An antibody Fv against a Bacteroidota VWA domain-containing protein

The target is a VWA domain-containing protein from Bacteroidota, possibly just one domain of it.

Target sequence: MRIILLLADTQGWLNEMGSQVIHSIQTAAKKLFSNKTYRLSVTAFAHIIERHYYKTLRHPGTGKFDVSLSEILQLIKDAATIDPQPMKGSVYFKRSLALSTAIGINKNGESSHTLTVISDEAGNIITAYPE

Starting Fv: VH: QVQLQESGPGLVAPSQSLSITCTVSGFSLTRFSVNWVRQPPGKGLEWLGMISLNGETYYNSALKSRLSISKDNSKSQVFLKMNSLHTDDTARYYCARMSAGGRNYWGQGTTVTVSS VL: DIVLTQSPASLSASVGETVTITCRASGNDLDFIAWYQQKQGKSPQLLVYYADILADGVPSRFSGSGSGTQYSLKINSLQPDDFGSYYCQHTLHGFTFGGGTKLEIK

Predicted structure:
């Protein structure tokens, strides 16, 4: 019961944080994304945090960011300069951004210096994680 | 508005080939992939294949030897060809844009009957 | 190709009930699973993609969950308009569908 309630409280907080973050992205989106095919919604950011932030508990065994929410957002913005690579037999695209400092733990429990961002054909960001 | 429309032969004899055209509007075939799906009467959905925005094709492995998908970007048309038809190929055939961005667009489908 | 085993094949439920439909993947660990609703005589409509992201315009009483090889679609507080067929779909390395679930109102 308490763990479920804590996760629900965390989800409520992340959804509110995500709303504030997406407003900031939209305000700066034309400056930070150099083309029309790379954007992050409030819902997608909340999804990323729910799955991939080290303080969330609902998805064990996934890559987890261990940097701040504002740093995660900036990393995703920085990946806009990476040419997306199509994922075979799908409508998804992958960007891999190599970094000089660790940003978290990958799904294998290893320290990660690589941001992966997944987007669709319209440029909507679906998810991001340390790989 | 995004729209997809299938046009096919209706009735085809066994052992012959099926050709269906998907005409799209409201988007460019250089920007979005298109999928083909069929549904036999009273049965489930079966993915046939896709042609990606860059022209690469992927097929259901069980049907790959009989399928060919192509497109003409300038005419906004995607083509499905299936050889060596059998009565089990009787189905409603759909083309669809299956974007992961919260929206999918389907044609209304065209019925193809394979019968002597 | 990925095999998707969907269960149950059919399901009867009353308006106001909550139902869960499951989809087991033969080797998917990347969460590229979508859910569709198909009403009689209509084209399929996307409900959920990437395991748990709700498609545009889909009511919040629908939800997707799962990871690895096990995925679920949950429908809270069934409405009369919810009966029809439901399909899971793997959306990486092709777009394979599950066998479907017919949802009938008691």
């Amino acid at each position: 019961m308490r763990i479920i309630l804590l996760l629900a409280d965390t989800q409520g907080w992340l959804n509110e944080m995500g709303s504030q973050v997406i407003h900031s992205i939209q305000t700066a989106a034309k400056k930070l994304f150099s083309n029309k095919t790379y954007r992050l919604s409030v819902t997608a950011f909340a999804h990323i945090i729910e799955r991939h932030y080290y303080k969330t508990l609902r998805h064990p065994g996934t890559g987890k960011f261990d940097v701040s929410l504002s740093e995660i957002l900036q990393l995703i913005k920085d990946a806009a300069t990476i040419d997306p690579q199509p994922m075979k037999g799908s409508v998804y695209f992958k960007r891999s951004l190599a970094l000089s400092t660790a940003i978290g733990i990958n799904k294998n429990g290893e320290s990660s210096h690589t941001l992966t961002v997944i987007s669709d054909e319209a440029g909507n960001i679906i998810t991001a994680y340390p790989e | 508005q995004v729209q997809l429309q299938e046009s096919g032969p209706g009735l085809v004899a066994p052992s012959q080939s099926l050709s269906i055209t998907c005409t799209v509007s409201g988007f460019s075939l250089t920007r979005f992939s298109v999928n083909w799906v069929r549904q036999p009467p009273g049965k489930g959905l079966e993915w046939l294949g896709m042609i990606s925005l860059n022209g690469e094709t992927y097929y259901n492995s069980a049907l790959k030897s009989r399928l060919s998908i192509s497109k003409d970007n300038s005419k906004s048309q995607v083509f499905l060809k299936m050889n060596s038809l059998h009565t089990d190929d009787t189905a409603r055939y759909y083309c669809a844009r299956m974007s992961a961005g919260g929206r999918n667009y389907w044609g209304q489908g065209t019925t193809v009957t394979v019968s002597s | 190709d990925i095999v998707l085993t969907q269960s149950p094949a059919s399901l009867s439920a009353s308006v106001g009930e909550t139902v869960t439909i499951t989809c087991r993947a033969s080797g998917n660990d990347l969460d590229f699973i979508a859910w569709y609703q198909q009403k009689q005589g209509k084209s399929p409509q996307l409900l959920v993609y990437y395991a748990d992201i709700l498609a545009d315009g889909v009511p919040s009483r629908f939800s997707g969950s799962g990871s690895g090889t096990q995925y679920s679609l949950k429908i809270n507080s069934l409405q009369p308009d919810d009966f029809g067929s439901y399909y899971c779909q793997h959306t990486l390395h092709g777009f394979t569908f599950g066998g479907g679930t017919k949802l009938e109102i008691k």

The site combines a helical patch around His47 and Arg51, a stretch from Met87 to Phe93, and another from Asp120 to Thr127. Antibody residues are marked heavy or light and numbered sequentially along each chain; unmarked residues are the target's. All structures are modelled, and all binding effects are predicted from them rather than measured. Each candidate is compared with the parent, the best design so far.

The first candidate carries heavy S33G and light G94Q. Heavy Ser33 hydrogen-bonds to Glu121 through both side chain and backbone, and light Gly94 makes a backbone bond with Gly89. Together the swaps sharply lower predicted affinity. No reliable pose emerges, so a lost hydroxyl and crowding near Gly89 are only possible explanations.

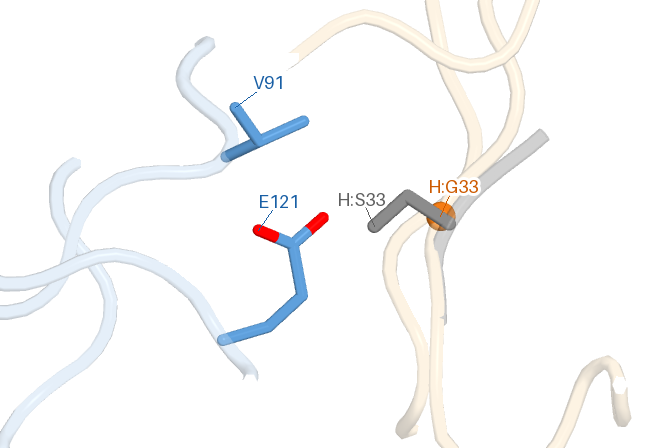
Heavy S33G near Val91 and Glu121, with the old side chain gray, the new one orange and target residues blue. Each close-up shows one of several predicted models, with close polar atoms joined by dashes; the discussion ignores those that don't recur across predictions.

Next come heavy F32D and light I53M. Heavy Phe32 rests on Glu121 and Ala122, and light Ile53 on His47. Against the parent, this variant is predicted to bind more weakly. The methionine adds Ile126, but the aspartate finds no steady partner, and heavy Ser33 loses its bonds to Glu121. Repulsion between the two carboxylates may contribute.

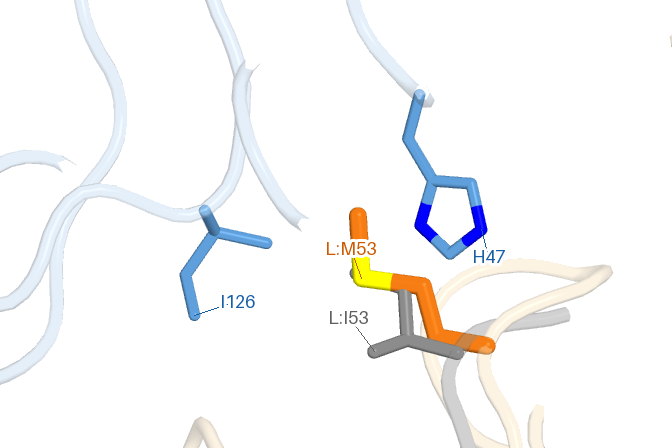
Light I53M with His47 and Ile126.

Heavy F32Y alters the same ring, alongside light T91F, where threonine only grazes Gly89, Ser90 and Tyr92. With these swaps, modelled binding appears greatly diminished. The tyrosine keeps the old contacts and the new phenylalanine meets Tyr92, but light His93 loses its backbone bond with Lys88. Added bulk may displace the light CDR3 loop.

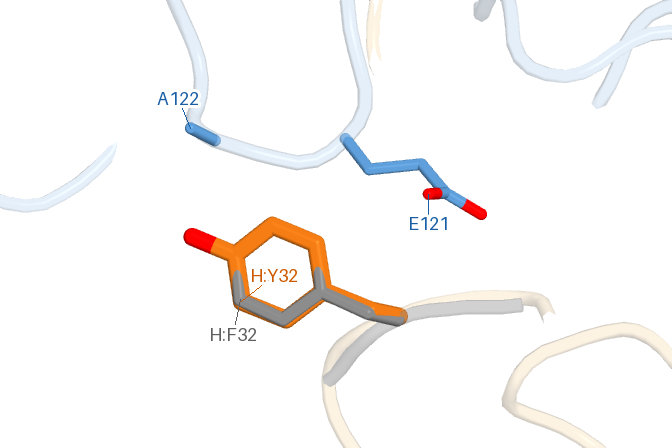
Heavy F32Y with Glu121 and Ala122.

Heavy A100P replaces an alanine lying against Tyr92 and Asp120, while light Y50V replaces a tyrosine on Ile126 and Thr127. The pair raises predicted affinity and becomes the parent. The proline keeps Tyr92, the valine touches His47 and Ile126, and heavy Gly102 gains a backbone bond to Asp120, though contacts with Met87 lapse. A stiffer heavy CDR3 or a closer fit around valine could be responsible.

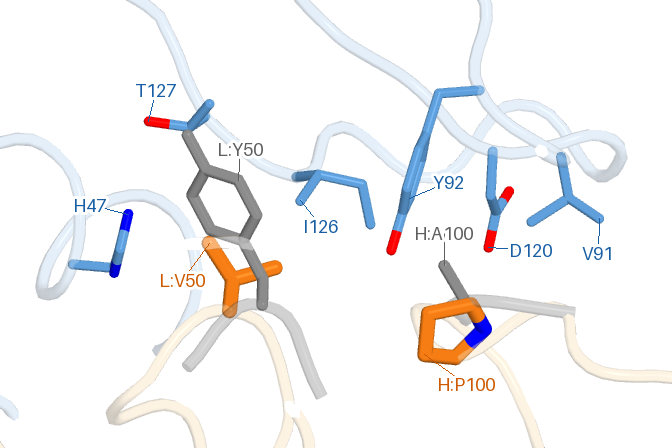
Light Y50V and heavy A100P among His47, Val91, Tyr92, Asp120, Ile126 and Thr127.

Heavy G102D changes that newly bonded glycine, and light F95H changes a ring packed on Ser90 and Val91. This variant is expected to bind more tightly than the parent, and both swaps are carried forward. The aspartate hydrogen-bonds to Asn124 and the histidine to the Gly89 backbone, while light Gly94 gives up its own bond there. Polar side chains plausibly suit these loop partners, though their separate contributions are unknown.

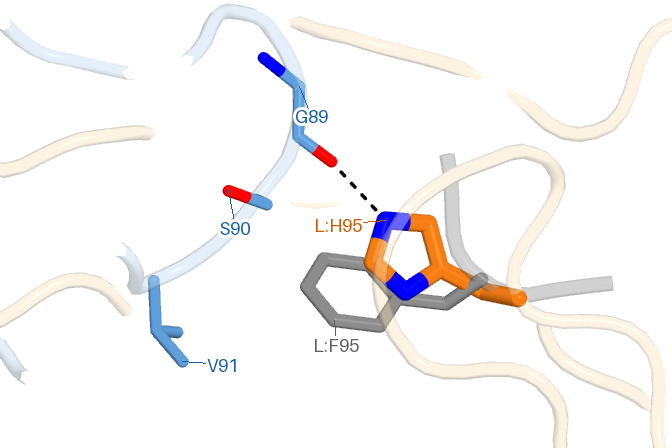
Light F95H with Gly89, Ser90 and Val91.

Heavy P100A and light V50Y restore the original residues, removing proline from Tyr92 and Asp120 and valine from His47 and Ile126. In their presence, computed binding appears much weaker. The tyrosine regains Thr127, but hydrogen bonds vanish from heavy Gly101 to Asp120, light Gly66 to Arg51 and light Ser67 to His59. The proline and valine pair seems to help seat both chains.

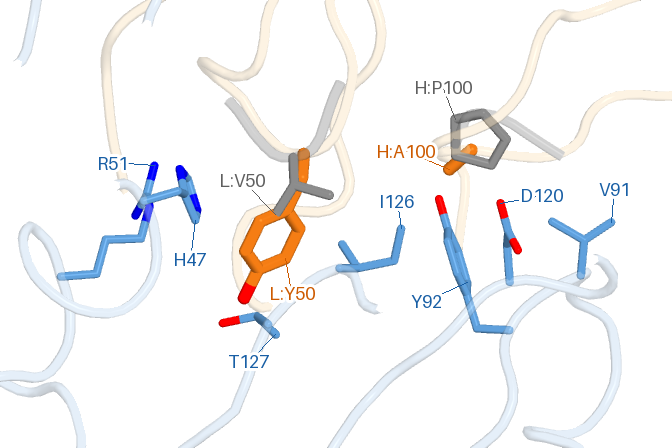
Heavy P100A and light V50Y among His47, Arg51, Val91, Tyr92, Asp120, Ile126 and Thr127.

Another candidate combines heavy G101Y, at the glycine whose backbone binds Asp120, with light I53T, at the isoleucine now touching Ala44 and His47. Predicted affinity falls steeply. The pose shifts, the tyrosine trades the Asp120 bond for packing on Asn124, and the threonine scarcely reaches the helix. Lost loop geometry and lost nonpolar contact could both matter.

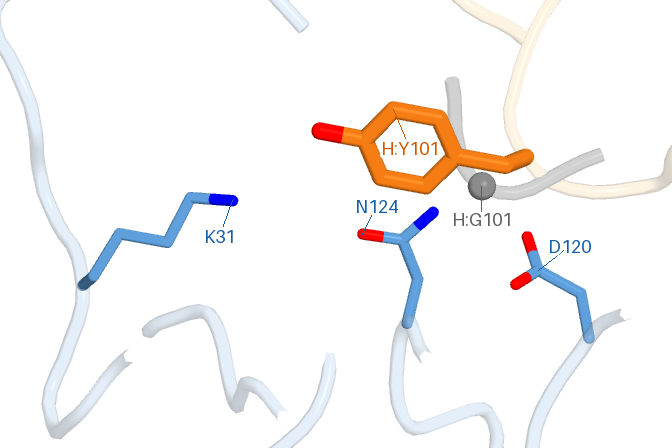
Heavy G101Y with Lys31, Asp120 and Asn124.

Heavy Y58Q replaces a ring lying on Lys88 and Gly89, and heavy P100N replaces the proline on Tyr92 and Asp120. Beside the parent, this variant is modelled as far weaker. The glutamine retains only Gly89, the asparagine merely brushes Asp120 and Asn124, and light His95 loses its hydrogen bond. Flexible amides seem poor substitutes for these rings.

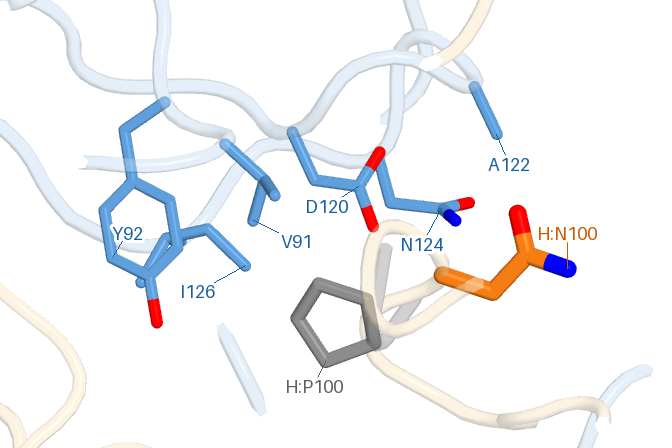
Heavy P100N among Val91, Tyr92, Asp120, Ala122, Asn124 and Ile126.

Heavy S99Y and G101S both lie in CDR3, where heavy Ser99 touches Asp120 and bonds to Glu121, and heavy Gly101 bonds to Asp120. With both present, predicted binding appears greatly reduced. The tyrosine still bonds to Glu121 and the new serine binds Asp120 and Asn124, while heavy Met50 and heavy Leu53 lose some packing. These contacts do not readily explain so large a drop.

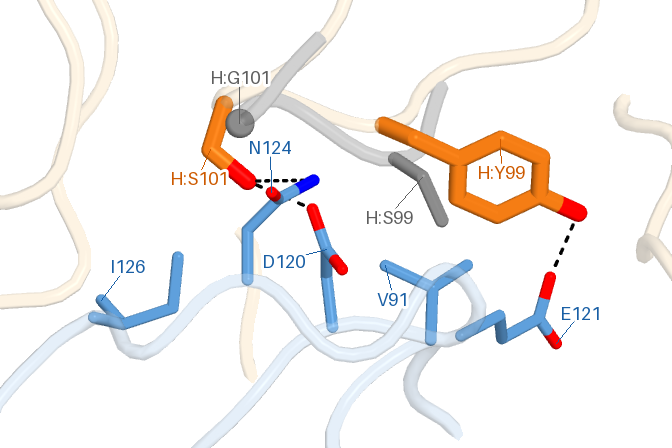
Heavy S99Y and G101S among Val91, Asp120, Glu121, Asn124 and Ile126.

Heavy F32P removes the ring from Glu121 and Ala122, while light I53F puts one in place of the isoleucine on Ala44 and His47. The swaps lower computed affinity considerably. The phenylalanine adds Thr43 and Ile126, but the proline hardly touches Glu121, the pose moves, and heavy Ser33 loses its bonds. New salt bridges from heavy Arg97 and heavy Arg103 apparently fail to compensate.

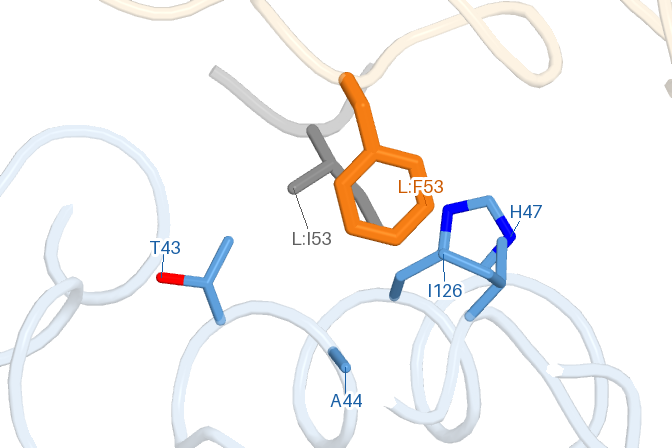
Light I53F with Thr43, Ala44, His47 and Ile126.

Heavy F32N replaces the same ring, joined by light D52E at an aspartate that bonds to His47 and pairs with Arg51. Variant and parent are predicted to bind about equally, so the parent stays. The glutamate keeps both interactions and reaches Ile22, but approaches the like-charged Glu50. The asparagine makes little contact, heavy Gly101 releases Asp120, and heavy Arg103 forms a salt bridge there. Gains and losses may cancel.

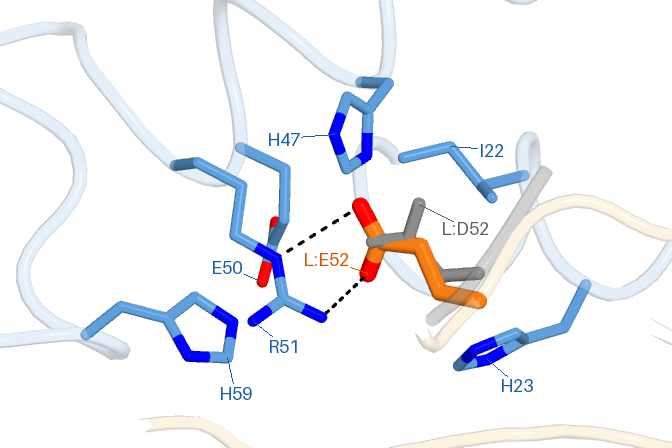
Light D52E among Ile22, His23, His47, Glu50, Arg51 and His59.

Light I53Y and T91Y replace the isoleucine on Ala44 and His47 and the threonine that now touches and hydrogen-bonds to Tyr92. With these swaps, expected binding is severely diminished. The complex cannot be placed with confidence. Crowding is plausible, since the earlier candidates with a ring at either position also fare badly.

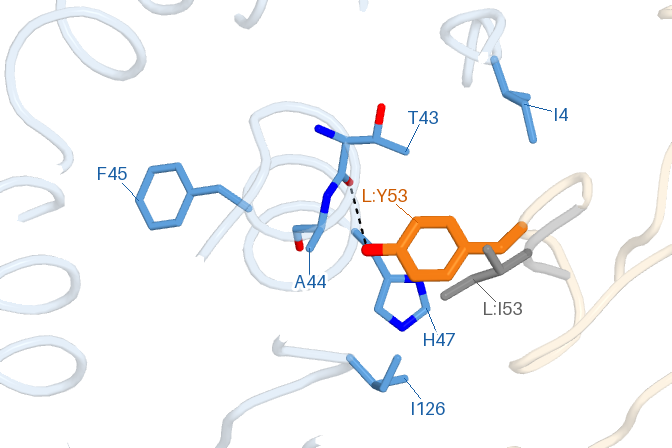
Light I53Y among Ile4, Thr43, Ala44, Phe45, His47 and Ile126.

Heavy F32Y returns at the Glu121 and Ala122 contact, now with heavy L53Q, where leucine touches Phe93 and Glu121. Predicted affinity is essentially unchanged, and the parent is retained. The tyrosine preserves both contacts, and the glutamine keeps Phe93. This tolerance points to light T91F as the likelier cause of the earlier loss with heavy F32Y, although the parents differ.

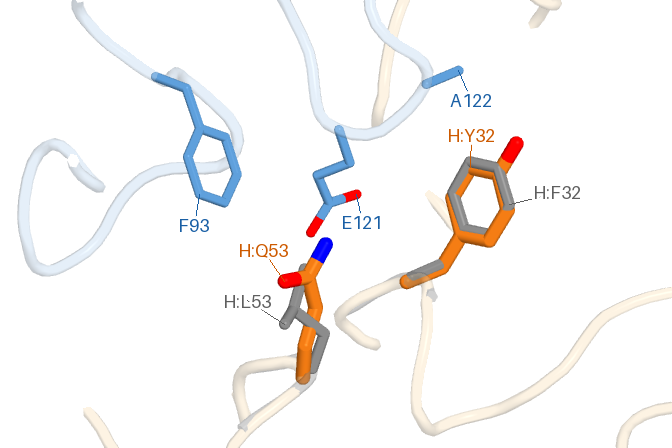
Heavy F32Y and L53Q with Phe93, Glu121 and Ala122.

Heavy F32N again takes the ring off Glu121 and Ala122, this time with light L92Y, where leucine rests on Met87. The variant is predicted to bind less tightly than the parent. The tyrosine keeps Met87, but the pose shifts, and heavy Arg103 again replaces heavy Gly101 at Asp120. Either the tyrosine is costly, or light D52E previously offset a cost of the asparagine.

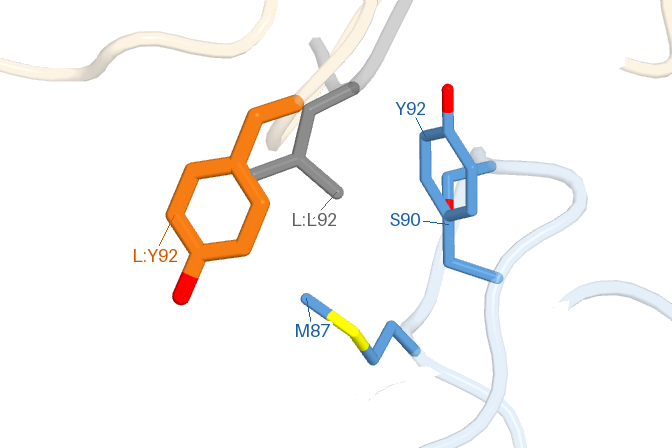
Light L92Y with Met87, Ser90 and Tyr92.

The best design carries heavy A100P and G102D with light Y50V and F95H. Its modelled interface is confident, and it is predicted to bind far better than the starting Fv.

Final Fv: VH: QVQLQESGPGLVAPSQSLSITCTVSGFSLTRFSVNWVRQPPGKGLEWLGMISLNGETYYNSALKSRLSISKDNSKSQVFLKMNSLHTDDTARYYCARMSPGDRNYWGQGTTVTVSS VL: DIVLTQSPASLSASVGETVTITCRASGNDLDFIAWYQQKQGKSPQLLVYVADILADGVPSRFSGSGSGTQYSLKINSLQPDDFGSYYCQHTLHGHTFGGGTKLEIK

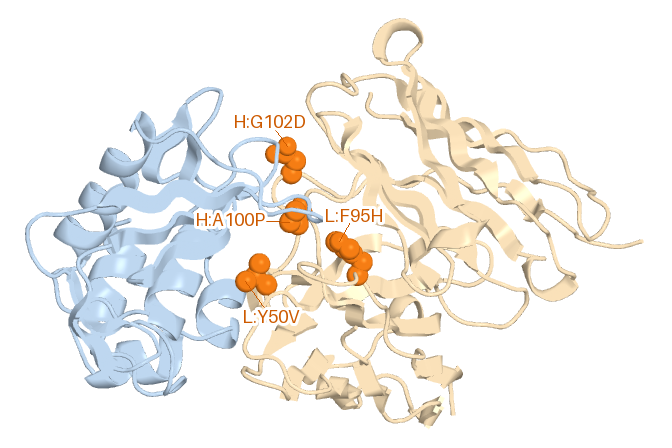
The whole final complex, with the target pale blue, the antibody pale orange and side chains that differ from the start as orange spheres.

For this target, the predictions favor small hydrogen-bonding residues facing Asp120 and Glu121: serine at heavy 33 and 99, and glycine at heavy 101. They favor proline at heavy 100 against Tyr92, together with valine at light 50 against His47 and Ile126. Aspartate at heavy 102 and histidine at light 95 supply polar partners for Asn124 and Gly89. Acids at light 31 and 52 complement Arg51, isoleucine at light 53 fits the helix, and aromatic rings at heavy 32 and 58 cover Ala122 and Lys88.

With the caveat that every swap is tested in a pair, the predictions argue against rings at light 53 and 91, aspartate or proline at heavy 32, and added bulk at heavy 99 and 101. Extra local contact seldom pays in these models when it comes with a shifted pose or broken hydrogen bonds to Asp120 and Glu121.